A binder at this site has to solve a mixed chemical problem. Acidic and basic side chains lie close together, interspersed with prolines, small residues and exposed backbone, so a group that complements one neighbour may sit awkwardly beside the next. The target is a stress-response A/B barrel domain-containing protein from Desulfovibrionaceae, and the binder is an antibody Fv.

Target sequence: MLKHIVWWTLKDEAEGATGAENGRKMLEMLRGLEGRIPSLRSIDVSMEFLGSTTEPCQIILLSTHDDAEGLKAYAEHPEHMKCVEFIKKIVASRKAIDFIV

Starting binder: VH: DVQLQESGPSLVKPSQTLSLTCSVTGDSVDNDSWSWIRKFPGNRLEYMGFVLESGKPFYNPSLKSRISITRDTSKNQYYLDLNSVTTEDTATYYCANISLSYWGQGTLVTVSA VL: DIVLTQSPATLSVTPGNSVSLSCRASQSIIKYLHWYQQKSHESPRLLIKYASILQSGIPSRFSGSGSGTDFTLSINSVETEDFGMYFCQQVLKRPGTFGGGTKLEIK

HC and LC mark the binder's heavy and light chains, each numbered sequentially. The structures here are computed, and every effect on binding comes from a calculation rather than an experiment.

In the starting model, HC mainly faces the target loop from E34 to L40, the strand residue R41 and the loop residue D66. LC covers the largely helical stretch from E69 to P78 and also reaches G35 and P38. Each step is compared with the parent, the best design up to that point.

## Step 1: HC 33

Problem: What happens with HC S33→R, in CDR-H1?

Solution: It is predicted to weaken binding greatly, and the parent stays. The serine only grazes target R41. Arginine brings length and positive charge to that spot, but the variant cannot be placed reliably on the target, so the cause remains unclear.

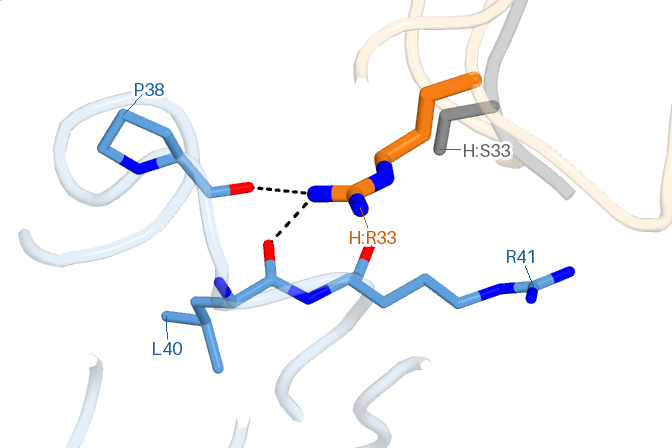
HC S33→R near target P38, L40 and R41, with the old side chain gray, the new one orange and target residues blue. These views use one predicted model apiece and draw its polar contacts as dashes; only those that persist from model to model count as bonds in the text.

## Step 2: LC 31

Problem: How does LC K31→Y, in CDR-L1, affect the design?

Solution: The result is a predicted gain, and this variant becomes the parent. Lysine forms a salt bridge with target E76 but also lies near the positive target K72. Tyrosine hydrogen-bonds to E76 without carrying a charge, so it probably keeps a useful polar link while relieving repulsion.

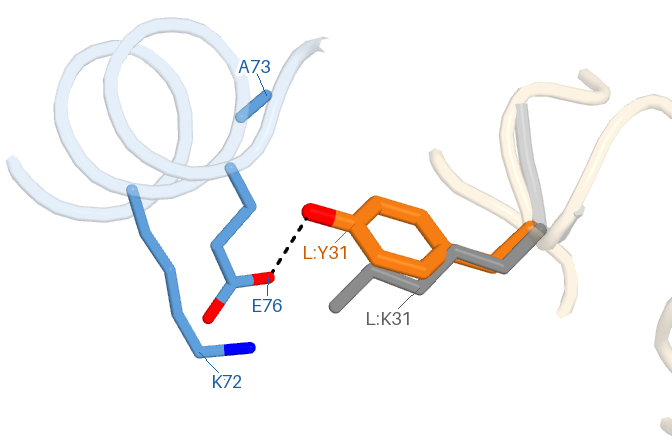
LC K31→Y with target K72, A73 and E76.

## Step 3: HC 53, 98 and 99

Problem: What follows from HC E53→I + I98→L + S99→N, in CDR-H2 and CDR-H3?

Solution: The set is expected to enhance affinity and is carried forward. HC 53 gives up a salt bridge with target R41 and instead packs against R41 and S42. HC L98 brushes target P38, where isoleucine had no stable contact. HC N99 hydrogen-bonds to target D66, which the parent's serine hardly reaches. An amide suits a carboxylate partner, but no single change can be credited.

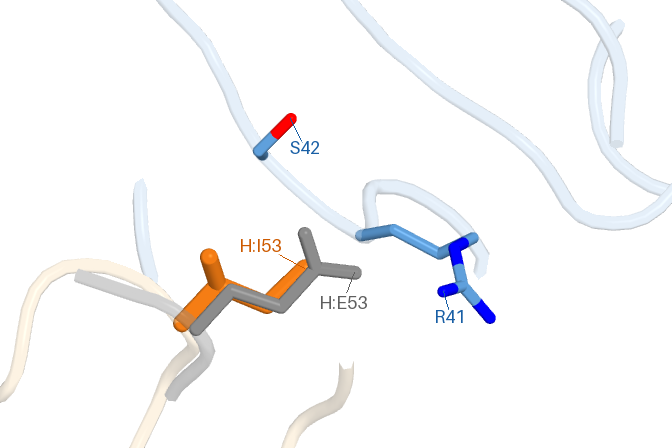
HC E53→I with target R41 and S42.

## Step 4: LC 31, 50 and 92

Problem: How does the design fare with LC Y31→S + Y50→D + L92→H, one change in each LC loop?

Solution: A large predicted loss leaves the parent in place. There, LC Y31 bonds to target E76, LC Y50 rests on target A73, and LC L92 packs against target H77 and P78 while its backbone bonds to H77. The variant has no dependable pose. Shorter or more polar side chains may cover this helix poorly.

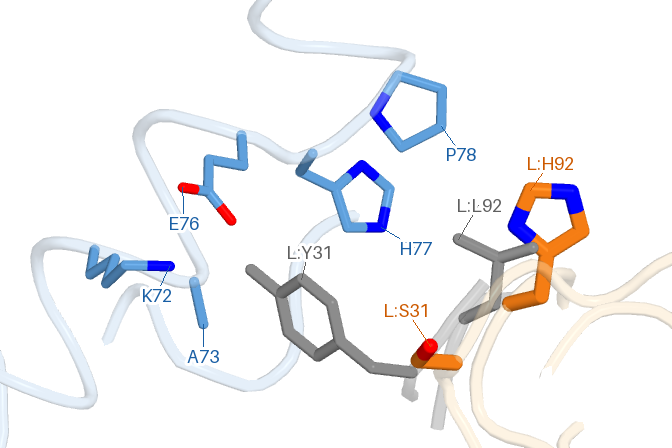
LC L92→H and Y31→S with target K72, A73, E76, H77 and P78.

## Step 5: HC 58, LC 30 and 50

Problem: What is the effect of HC F58→D + LC I30→F + LC Y50→F?

Solution: Affinity is expected to fall sharply, and the changes are dropped. In the parent, HC F58 skims target G35, while LC I30 and Y50 lie against target P78 and A73. The set adds a charge, enlarges one side chain and removes a hydroxyl. With the pose uncertain, these effects cannot be separated.

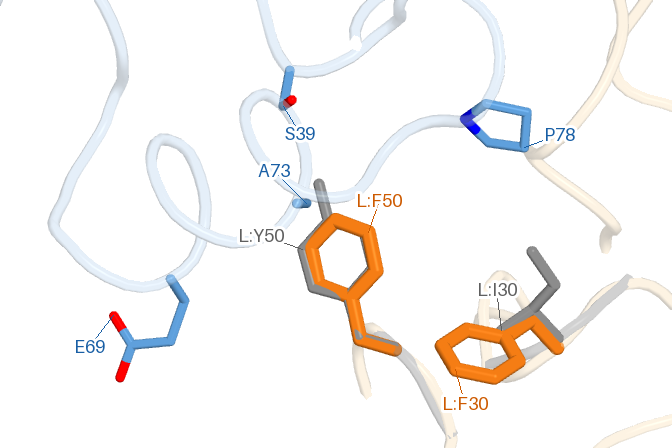
LC Y50→F and I30→F, overlaid on the parent's pose, with target S39, E69, A73 and P78.

## Step 6: LC 94

Problem: What does LC R94→L do in CDR-L3?

Solution: Predicted binding is essentially unchanged, so arginine stays. Its hydrogen bond to the backbone of target G35 gives way to leucine packing against G35 and P38. Elsewhere, a salt bridge between LC K49 and target D66 disappears. The new nonpolar contact may roughly offset the lost polar ones.

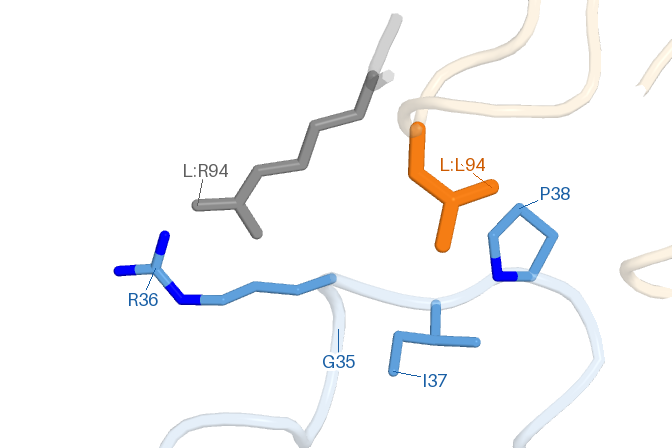
LC R94→L with target G35, R36, I37 and P38.

## Step 7: LC 31

Problem: How does LC Y31→H compare with the parent?

Solution: It is predicted to weaken binding, and tyrosine is retained. Histidine makes only glancing contact with target E76, probably because it is too short to reproduce the hydrogen bond. HC I53 also loses its packing on target R41, and LC K49 its salt bridge with target D66, so the cost may extend beyond this position.

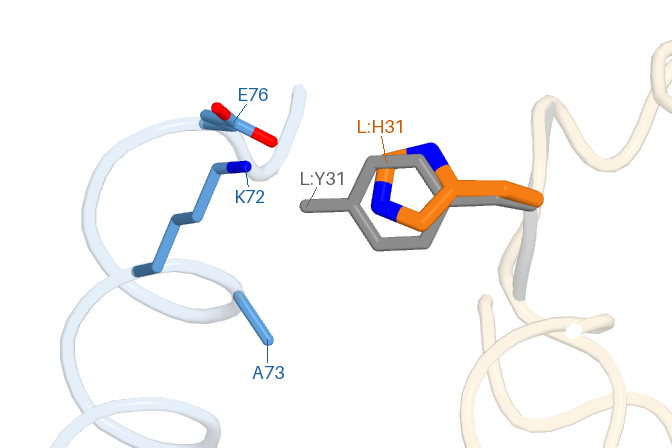
LC Y31→H with target K72, A73 and E76.

## Step 8: HC 53 and 58, LC 31 and 50

Problem: What comes of HC I53→L + HC F58→V + LC Y31→F + LC Y50→I?

Solution: The combination is expected to reduce affinity greatly and is set aside. No trustworthy pose emerges. LC F31 lacks the hydroxyl that bonds to target E76, and the other changes reshape side chains facing target R41, S42, G35 and A73. All the replacements are hydrophobic, which suggests that hydrophobicity alone is not enough.

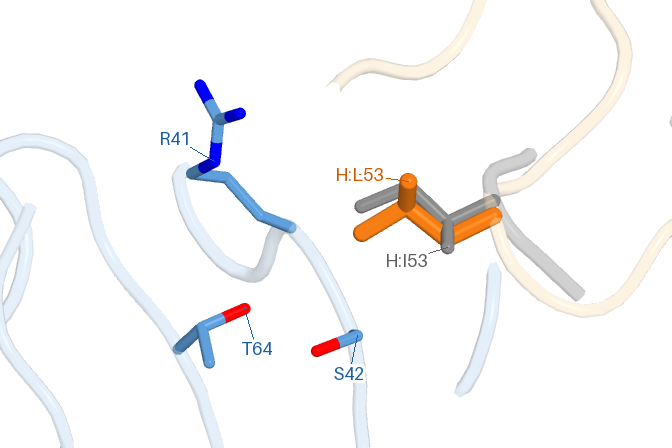
HC I53→L with target R41, S42 and T64.

## Step 9: HC 50, LC 31, 32 and 53

Problem: Where does HC F50→W + LC Y31→F + LC Y32→L + LC I53→V leave the design?

Solution: It brings a steep predicted loss, and the parent stands. In the parent, LC Y32 both packs against target A73 and H77 and hydrogen-bonds to their backbone. Neither its replacement nor LC F31 offers a side-chain hydrogen bond. The other changes alter bulk near target G35 and E69, and the unresolved pose leaves the blame open.

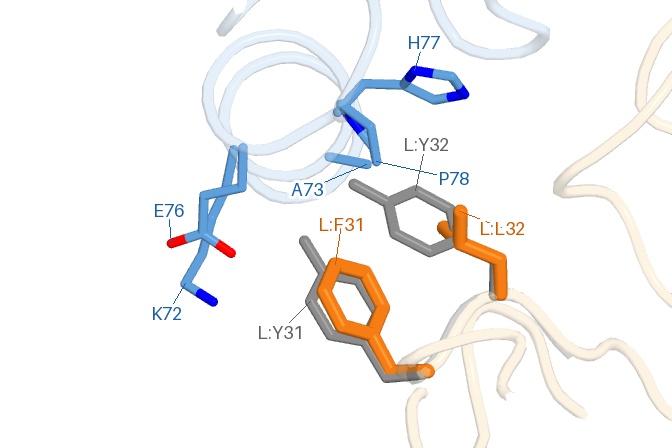
LC Y32→L and Y31→F, overlaid on the parent's pose, with target K72, A73, E76, H77 and P78.

## Step 10: LC 32, 50 and 91

Problem: What is the outcome of LC Y32→F + Y50→T + V91→D?

Solution: Binding is predicted to weaken markedly, so none is kept. LC F32 retains the ring but lacks the hydroxyl, LC T50 offers less surface to target A73, and LC D91 puts a charge where valine lightly touches target P38. Any of these could matter, as the model finds no convincing placement.

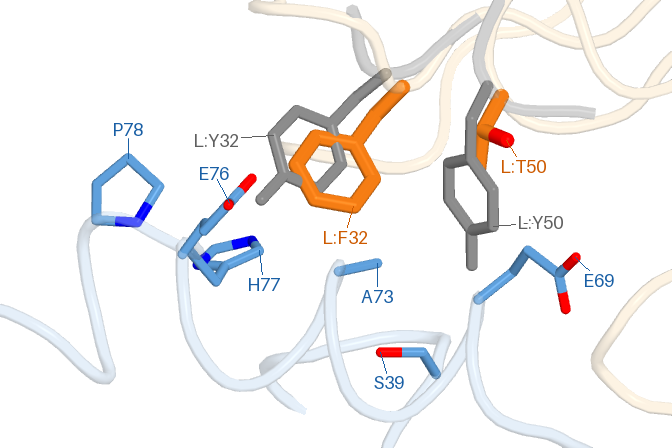
LC Y32→F and Y50→T, overlaid on the parent's pose, with target S39, E69, A73, E76, H77 and P78.

## Step 11: LC 32

Problem: What does LC Y32→L do by itself?

Solution: This single change is expected to reduce affinity severely, and it is discarded. The variant again has no reliable pose. Tyrosine's ring packing and backbone hydrogen bonding at target A73 and H77 therefore appear central, although leucine alters both and cannot show which matters more.

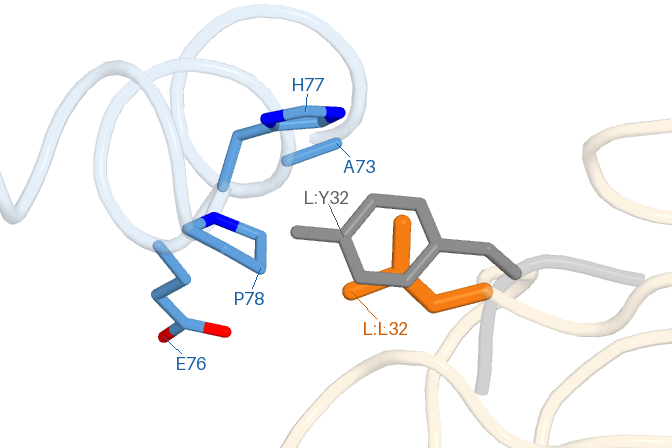
LC Y32→L with target A73, E76, H77 and P78.

## Step 12: HC 31, 33 and 52, LC 96

Problem: How does the design respond to HC N31→S + HC S33→R + HC L52→V + LC G96→L?

Solution: A large predicted gain makes this the new parent. HC R33 hydrogen-bonds to the backbone of target P38 and L40 and lies along R41, a good use of a long side chain tipped with hydrogen-bond donors. LC L96 packs against P38, where glycine had no lasting contact, and HC L98 now packs there too. HC S31 preserves the backbone bond to R41, and HC V52 the packing on target E34.

The same arginine gave a large predicted loss in step 1. Its value apparently depends on the accompanying changes, those inherited since, or both.

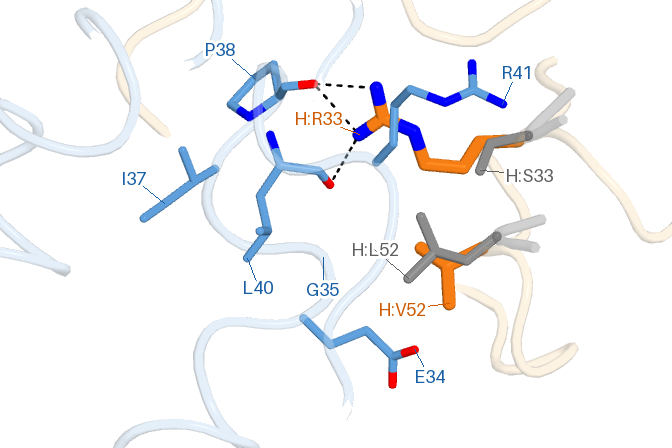
HC S33→R and L52→V with target E34, G35, I37, P38, L40 and R41.

## Step 13: HC 31 and 33, LC 50 and 92

Problem: What results from HC S31→D + HC R33→Y + LC Y50→S + LC L92→Y?

Solution: The set is predicted to weaken binding substantially and is not adopted. The complex can no longer be modelled with confidence. Tyrosine at HC 33 is unlikely to reproduce arginine's bonds to target P38 and L40, but the LC changes also alter the residues covering target A73, H77 and P78.

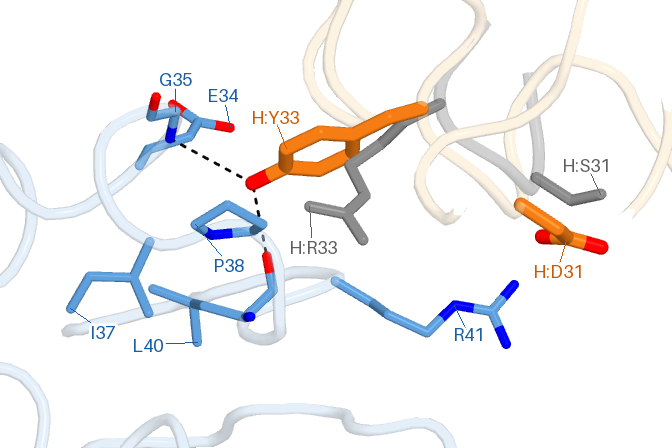
HC R33→Y and S31→D with target E34, G35, I37, P38, L40 and R41.

## Step 14: HC 56

Problem: What does HC K56→R do in CDR-H2?

Solution: Expected affinity stays about level, and lysine remains. Although HC K56 pairs with target E34 in the starting model, neither side chain contacts the target consistently here, which probably explains the indifference.

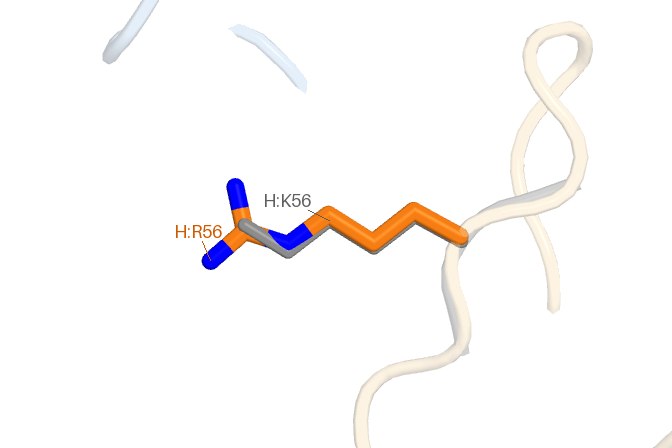
HC K56→R, with no target residue close enough to be drawn.

## Step 15: HC 52 and 99, LC 91 and 94

Problem: What happens with HC V52→F + HC N99→S + LC V91→P + LC R94→Q?

Solution: The predicted loss is large, and the parent is kept. HC F52 packs against target G35 as well as E34, and HC I53 gains contact with target S42. However, HC S99 loses the hydrogen bond to target D66, and both HC L98 and LC L96 stop packing on target P38. LC 91 and 94 remain marginal contacts. The losses at D66 and P38 plausibly outweigh the additions.

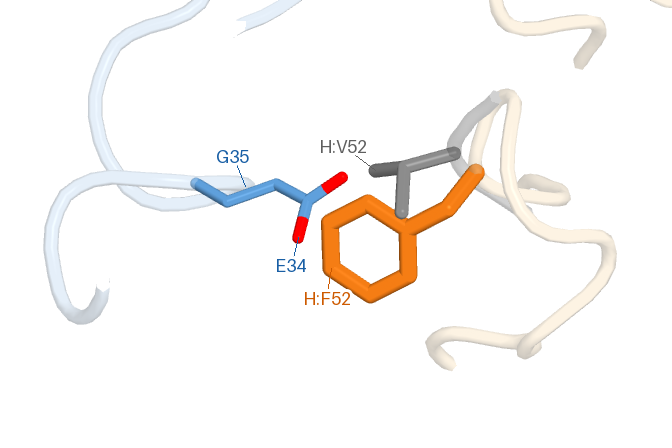
HC V52→F with target E34 and G35.

## What the target asks for

The best design comes from step 12 and is predicted to bind far more strongly than the start, with a confidently modelled interface. It carries HC N31→S + S33→R + L52→V + E53→I + I98→L + S99→N and LC K31→Y + G96→L.

Final binder: VH: DVQLQESGPSLVKPSQTLSLTCSVTGDSVDSDRWSWIRKFPGNRLEYMGFVVISGKPFYNPSLKSRISITRDTSKNQYYLDLNSVTTEDTATYYCANLNLSYWGQGTLVTVSA VL: DIVLTQSPATLSVTPGNSVSLSCRASQSIIYYLHWYQQKSHESPRLLIKYASILQSGIPSRFSGSGSGTDFTLSINSVETEDFGMYFCQQVLKRPLTFGGGTKLEIK

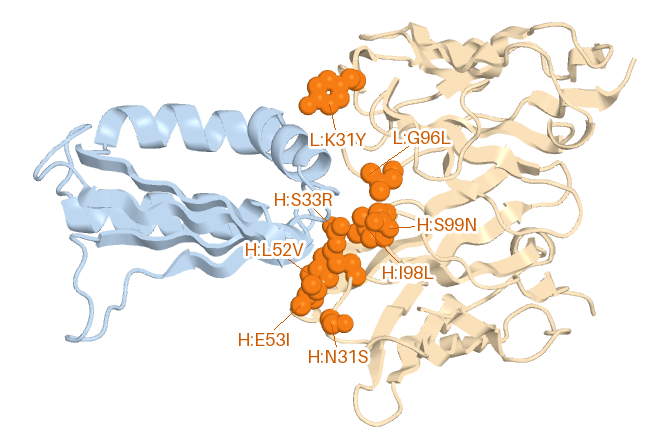
The whole final complex, with the target pale blue, the binder pale orange and side chains that differ from the start as orange spheres.

Along the target helix, the predictions favor tyrosine at LC 32 for A73 and H77, and at LC 31 for E76. These preferences have the clearest support, since single changes test them. LC I30, Y50, I53 and L92 supply the surrounding packing.

Around target P38, the favored design places leucines at HC 98 and LC 96 against the proline, with HC R33 bonding to nearby backbone. HC D32 pairs with target R41, HC S54 bonds to target E34, and HC N99 bonds to target D66. HC F50, V52 and F58 cover target E34 and G35. The new residues here arrive in groups, so the evidence supports them collectively.

The predictions argue against lysine or histidine at LC 31, leucine at LC 32, and adding HC R33 alone to the starting design. Combinations that replace LC Y50 or loosen the packing on target P38 also fare poorly, while leucine at LC 94 and arginine at HC 56 make little predicted difference.